User: How can a nanobody grip a largely helical surface where exposed leucines and tyrosines lie among glutamates? The greasy groups favor burial, while the charges need water or polar partners. The target is the His-Xaa-Ser system protein HxsD from Pasteurellaceae, possibly one domain of it.

Target sequence: MSILDKNSIDIINIEGNQCFLIITDHLEWNDEHLYFLKDKLNLYLYYLESGEVYLNTSEAKEKEMVIKLICKFKPRKYDMIILNNIKDALKTQNVDFIYEIAIK

Starting nanobody: QVQLQESGGGLVQAGGSLRLSCTTSGFTSPSRSVSWFRQAPGEEREFVGAILRFLDVTYYADSVKGRFTISRDNAKNTFYLQMNSLKTEDTAVYYCAALALRNSGGGSRTNLLYWGQGTQVTVSS

In silico complex, binder last:
Amino acid sequence: MSILDKNSIDIINIEGNQCFLIITDHLEWNDEHLYFLKDKLNLYLYYLESGEVYLNTSEAKEKEMVIKLICKFKPRKYDMIILNNIKDALKTQNVDFIYEIAIK
Amino acid sequence: QVQLQESGGGLVQAGGSLRLSCTTSGFTSPSRSVSWFRQAPGEEREFVGAILRFLDVTYYADSVKGRFTISRDNAKNTFYLQMNSLKTEDTAVYYCAALALRNSGGGSRTNLLYWGQGTQVTVSS
Repeated sequence: MSILDKNSIDIINIEGNQCFLIITDHLEWNDEHLYFLKDKLNLYLYYLESGEVYLNTSEAKEKEMVIKLICKFKPRKYDMIILNNIKDALKTQNVDFIYEIAIK
Repeated sequence: QVQLQESGGGLVQAGGSLRLSCTTSGFTSPSRSVSWFRQAPGEEREFVGAILRFLDVTYYADSVKGRFTISRDNAKNTFYLQMNSLKTEDTAVYYCAALALRNSGGGSRTNLLYWGQGTQVTVSS
């Protein structure tokens, strides 16, 4: 499962009071990557906003919901602006968005 | 006091159409998604479709895509499920559901999924 698979949630991980919906991202950063990220985020937002995550994963109930992007490659300066805009937009929906660079 | 109420269910012949309504109240967020689920006797509740306010798109289960349409009327706090070309396998209790932030306790961002009471749709052959 990865950012290229727009039909699945890659990983769900519950740690304490947080439920992480994780995107595994192996792509180098370019405009095509940003397009795939948008499609993947649409799926994740659908899963969150529809409430299906709470029906299918009962442990997610009453948790703080976080989308986490785990990147193989470091975002460019332009990409970081886009990621910050995504974070701000998701906050209006009571969802946090973070990214991490995968450690070698 | 978040509340959802479905209406518009009934008996219809296969190939017919029905429009369900979901009236919402008590939500504090100006943007919200509404989802439709259904449950046939002896089966688990299944996703039908949803309107996503943030993305301004709709999603549908494969079994209903092309036959069902979700829309909204912001002035009436009402969402609609237009069901066309109905089949006997569409027979179920239909529920609308929505997420709302539970009464905030400071910095916690927990959501609860609120359900309507359901409306029966029966499709006869």

Numbering is sequential along each chain, not by an antibody scheme.

Reply: All structures and binding effects here come from computation, not measurement. Each design makes swaps in the incumbent, the best binder so far, and is compared with it.

User: What do S35T, F54M and L112D do together?

Reply: Binder Ser35 hydrogen-bonds to the target's Ser50 backbone, Phe54 covers target Leu45, Ala89, Leu90 and Gln93, and Leu112 meets target Glu62. The modelled interaction gets weaker, with no reliable placement. Aspartate may repel Glu62, but the swaps' effects cannot be separated.

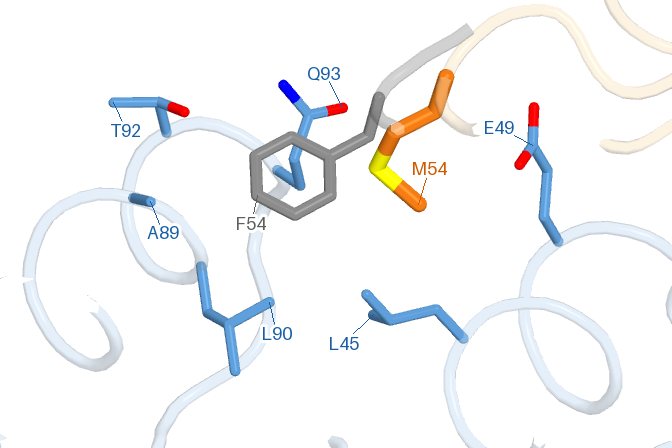
F54M near target Leu45, Ala89, Leu90 and Gln93, with the old side chain gray, the new orange and target residues blue. These views use one predicted model apiece and draw its polar contacts as dashes; the text counts only contacts that most of the models share.

User: What about L55E?

Reply: The binder's Leu55, in CDR2, rests against target Asn42 and Leu45. Predicted binding is essentially unchanged, and the incumbent stays. Glutamate finds no lasting partner, but a new salt bridge from binder Arg53 to target Glu49 may compensate.

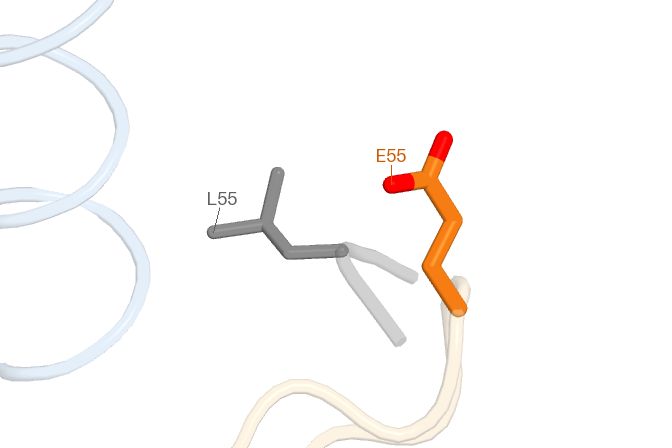
L55E, with the old binder overlaid on the new pose and no target residue close enough to draw.

User: And S33A, S35M and L99K?

Reply: Binder Ser33 and Ser35 hydrogen-bond to target Glu49 and the Ser50 backbone, respectively, while Leu99 touches target Glu49 and Tyr54. These swaps are predicted to weaken binding greatly. No dependable complex emerges, perhaps because both hydroxyls disappear, though added bulk or charge could contribute.

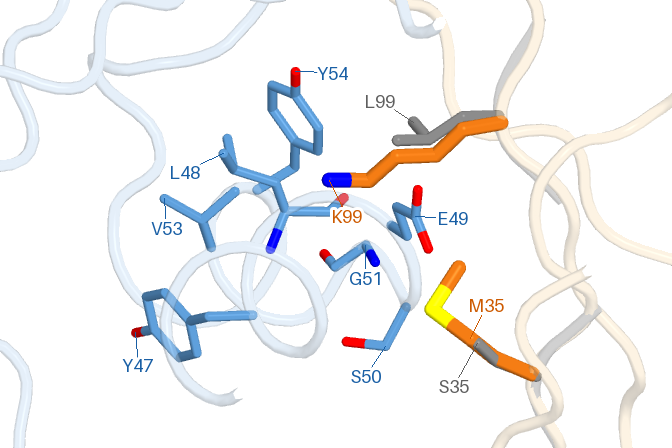
L99K and S35M overlaid on the earlier pose, near target Glu49, Ser50 and Tyr54.

User: How do S33Y, R102K and R109S fare?

Reply: Ser33 bonds to target Glu49; in CDR3, Arg102 forms a salt bridge with target Glu62 and Arg109 leans on target Asn94. The modelled interaction gets much weaker, and its geometry is uncertain. Tyrosine may crowd Glu49, or lysine may bridge less well.

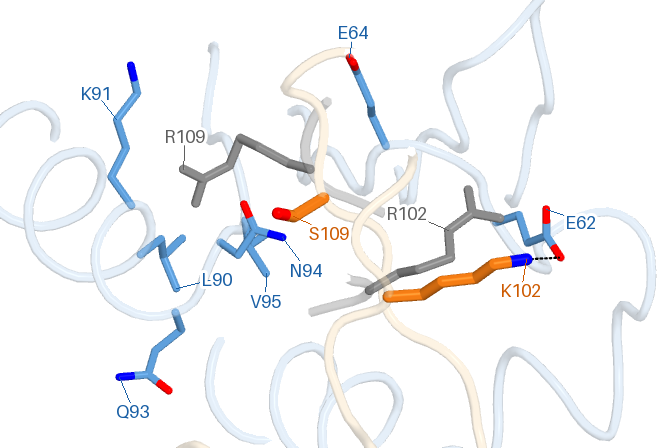
R109S and R102K near target Glu62, Glu64 and Asn94.

User: What does L112I do?

Reply: Leu112, in CDR3, lies against target Glu62. The swap is predicted to strengthen binding, and this design becomes the incumbent. Isoleucine keeps the same partner while some packing elsewhere is lost, so the contacts do not explain the gain.

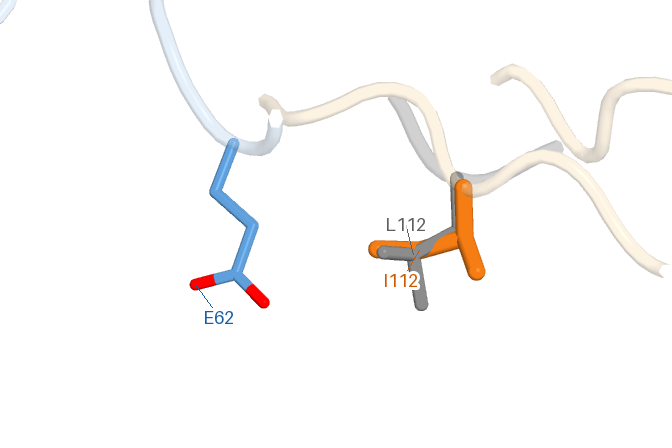
L112I beside target Glu62.

User: And L113T, next door?

Reply: In the incumbent, Leu113 sits on target Gly51 and Tyr54. Threonine is predicted to diminish binding sharply, leaving no trustworthy pose. Glycine's lack of a side chain allows close packing, which the shorter, more polar threonine probably cannot supply.

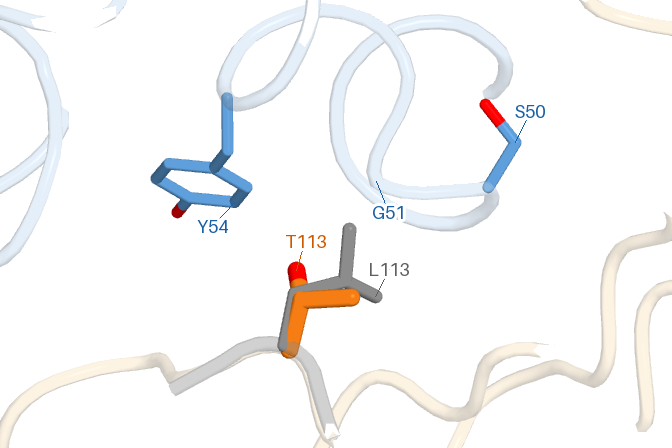
L113T overlaid on the earlier pose, near target Gly51 and Tyr54.

User: What happens with L55R, Y59W and T110W?

Reply: Binder Leu55 now touches target Asn42, Leu45 and Tyr46, and its backbone bonds to target Glu49. Tyr59 meets target Tyr46, and Thr110 meets target Glu62. The modelled interaction gets far weaker. The new contacts are unresolved, but three larger side chains may overcrowd the interface.

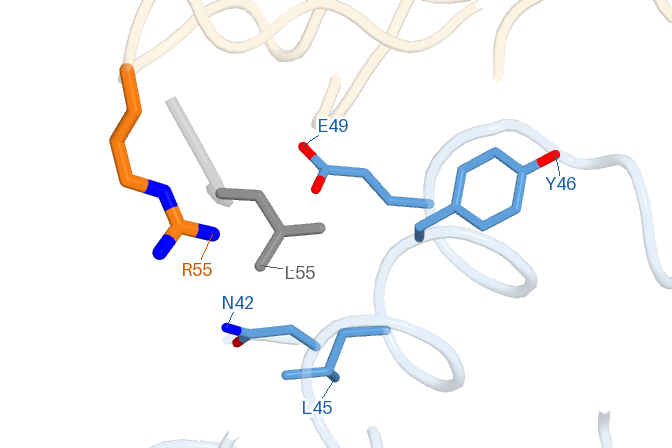
L55R overlaid on the earlier pose, near target Asn42, Leu45, Tyr46 and Glu49.

User: And L55S alone?

Reply: It replaces that same leucine over target Asn42, Leu45 and Tyr46, and is predicted to weaken binding. Serine makes no lasting contact, binder Leu52 loses packing, and Arg53 loses its backbone bond to target Glu49. Unlike L55E, made in an earlier incumbent, it brings no compensating salt bridge, which may explain the difference.

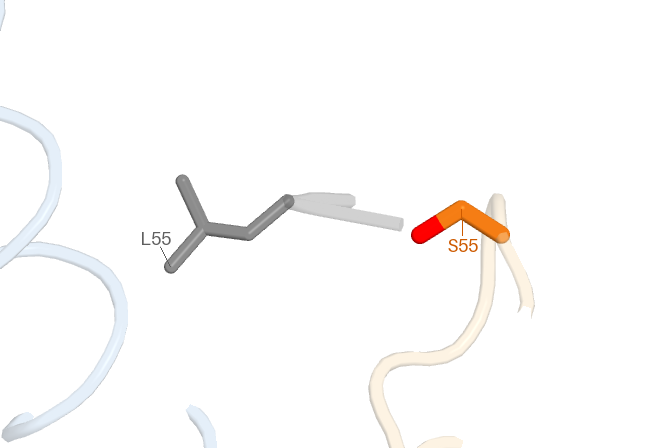
L55S, with the old binder overlaid on the new pose and no target residue within drawing range.

User: What about A50D?

Reply: Ala50, in CDR2, only grazes target Ser50. Aspartate is predicted to diminish binding severely, and the binder has no settled position. There may be too little room for a carboxylate, especially near target Glu49.

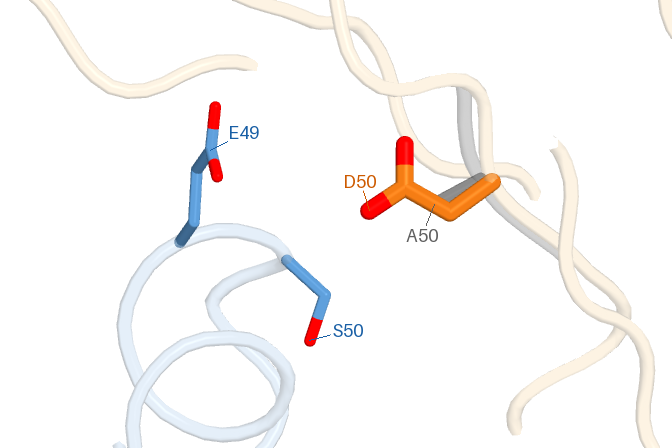
A50D overlaid on the earlier pose, beside target Glu49 and Ser50.

User: How does L101P fare?

Reply: Leu101, in CDR3, just brushes target Asn94. The modelled interaction gets stronger, giving a new incumbent. Proline itself makes little contact, but binder Ser108 gains a backbone bond to Asn94, Arg109 meets target Glu64, and Asn111 bonds to the target's Gln93 backbone. Its ring may restrict the loop to a shape that presents these neighbors well.

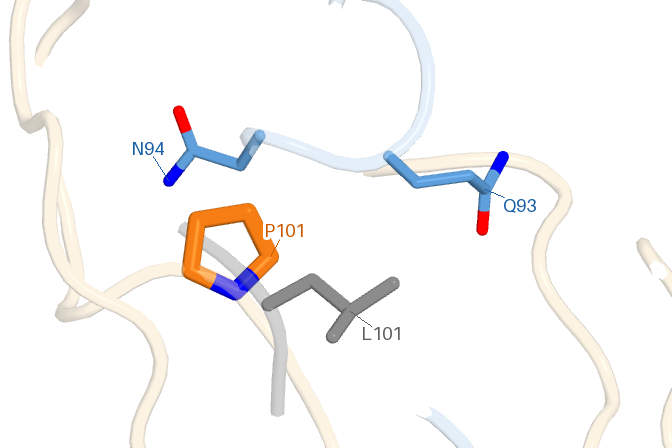
L101P near target Gln93 and Asn94.

User: And S33G, S108E and L113K?

Reply: Ser33 bonds to target Glu49, the Ser108 backbone bonds to target Asn94, and Leu113 covers target Gly51 and Tyr54. Together the swaps are predicted to weaken binding greatly, with no credible arrangement. Putting a charge in Leu113's packing site is one plausible cause, though not isolated here.

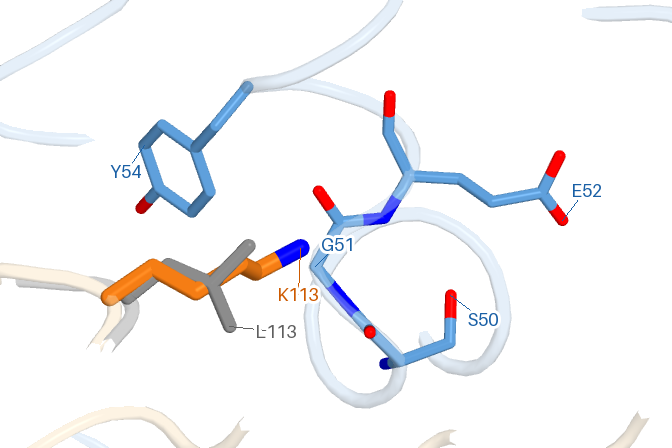
L113K overlaid on the earlier pose, near target Gly51, Glu52 and Tyr54.

User: What do F54L, S108G and R109S do?

Reply: Phe54 spans target Leu45, Ala89, Leu90 and Gln93, with a backbone bond to target Glu49. Ser108 and Arg109 engage target Asn94 and Glu64. The modelled interaction gets much weaker. Leucine retains only Leu45 and Gln93, the other new residues scarcely reach the target, and binder Leu55 and Asn111 lose hydrogen bonds. Both loops probably loosen.

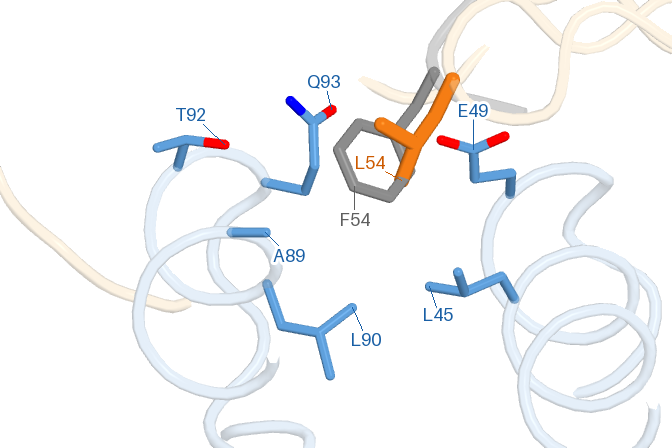
F54L near target Leu45, Ala89, Leu90 and Gln93.

User: What about F54W?

Reply: This replaces the same ring on target Leu45, Ala89, Leu90 and Gln93. Tryptophan is predicted to diminish binding. It rests on target Glu49 and Gln93, leaving the hydrophobic partners, although binder Arg53 trades its backbone bond for a salt bridge to Glu49. The larger ring may not fit the patch.

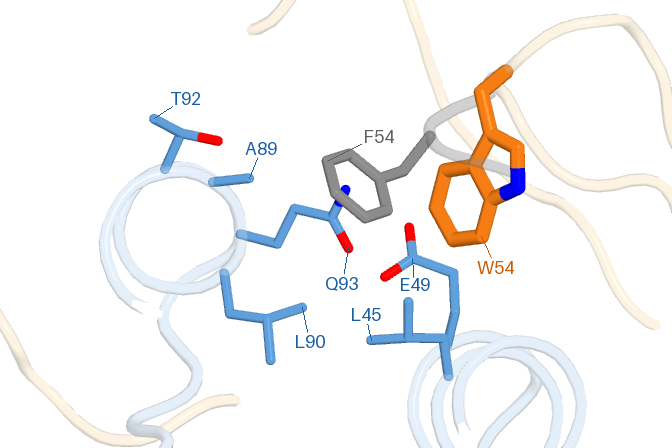
F54W near target Glu49, Ala89, Leu90 and Gln93.

User: And L52W?

Reply: Leu52, in CDR2, nestles against target Tyr46, Glu49 and Ser50. With tryptophan, the modelled interaction gets far weaker and no pose is reliable. Its bulk probably pushes the loop off the helix.

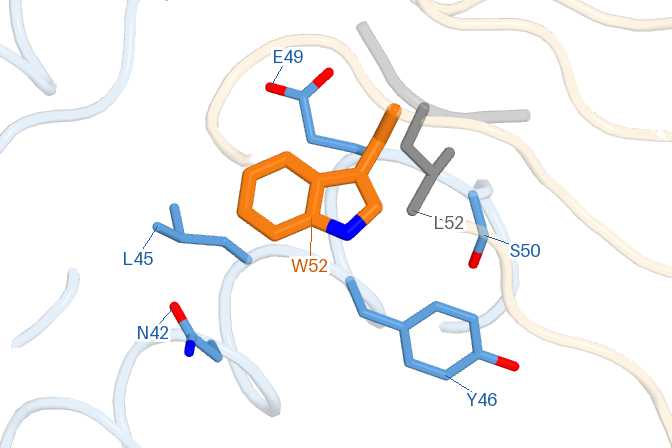
L52W near target Tyr46, Glu49 and Ser50.

User: What does L113I do?

Reply: It replaces the leucine over target Gly51 and Tyr54 with an isomer. That is predicted to weaken binding sharply, leaving the contacts uncertain. Isoleucine stays hydrophobic but, like threonine, branches near the backbone, suggesting that shape matters here.

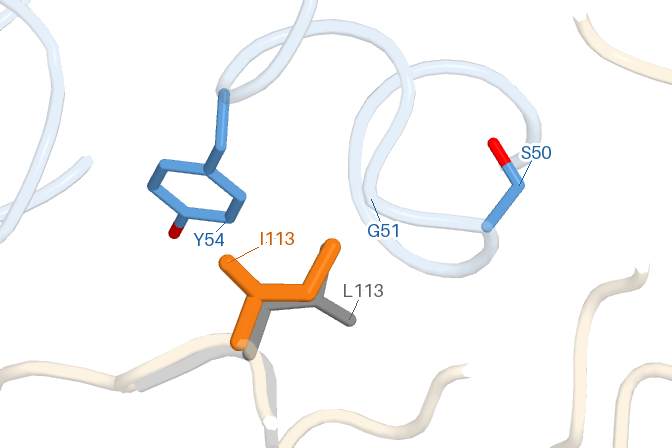
L113I near target Ser50, Gly51 and Tyr54.

User: How about R53K, Y59P and R109N?

Reply: Arg53 bonds through its backbone to target Glu49, Tyr59 touches target Tyr46, and Arg109 touches target Glu64. The combination is predicted to boost binding and becomes the incumbent. All three contacts persist, while binder Thr110 gains a backbone bond to target Asn94 and Phe54 leaves target Leu45. CDR3 may seat better, but no single swap can be credited.

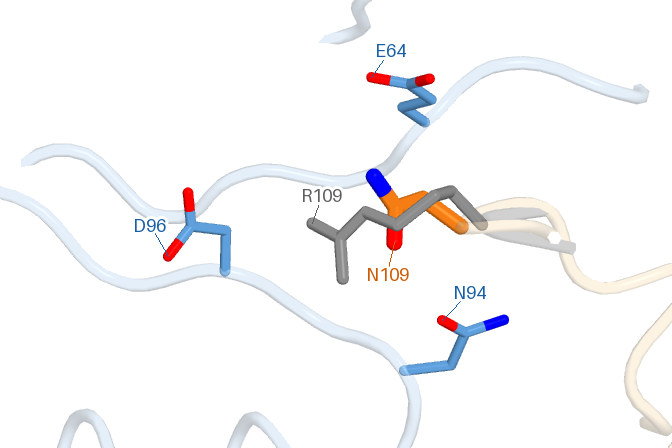
R109N near target Glu64, Asn94 and Asp96.

User: And F54N?

Reply: Phe54 now covers target Ala89, Leu90 and Gln93, keeping its backbone bond to target Glu49. The modelled interaction gets weaker. Asparagine adds hydrogen bonds to Glu49 and Gln93 but abandons Ala89 and Leu90, and binder Leu55 loses its backbone bond. Polar bonds, which compete with water, apparently cannot repay the lost hydrophobic burial.

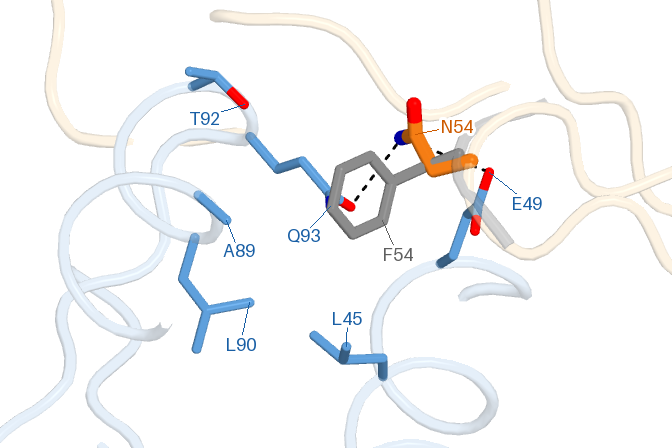
F54N near target Glu49, Ala89, Leu90 and Gln93.

User: Which design is best overall?

Reply: The incumbent carrying R53K, Y59P, L101P, R109N and L112I, whose modelled interaction is far stronger than the starting nanobody's.

Its sequence: QVQLQESGGGLVQAGGSLRLSCTTSGFTSPSRSVSWFRQAPGEEREFVGAILKFLDVTPYADSVKGRFTISRDNAKNTFYLQMNSLKTEDTAVYYCAALAPRNSGGGSNTNILYWGQGTQVTVSS

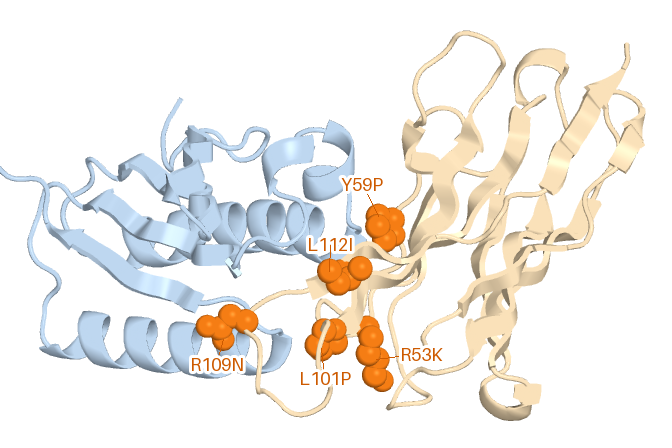
The final complex, with the target pale blue, the binder pale orange and side chains differing from the start as orange spheres.

User: What does this target want from a binder?

Reply: The predictions favor closely fitted hydrophobic groups: binder Phe54 on target Ala89 and Leu90, binder Leu52 and Leu55 around target Tyr46, and binder Leu113 on target Gly51 and Tyr54. Framework Phe37 and Phe47 add packing, though no swap tests them.

They also favor polar partners around that packing. Target Glu49 bonds to binder Ser33 and the CDR2 backbone, the target's Ser50 backbone to binder Ser35, and target Glu62 to binder Arg102, although those side chains change only in combinations. In CDR3, they prefer Ile112, and Pro101 with its neighbors bonded to target Gln93 and Asn94.

On the binder, they disfavor tryptophan at 52 or 54, small polar residues at 54 or 55, aspartate at 50, and branching near the backbone at 113.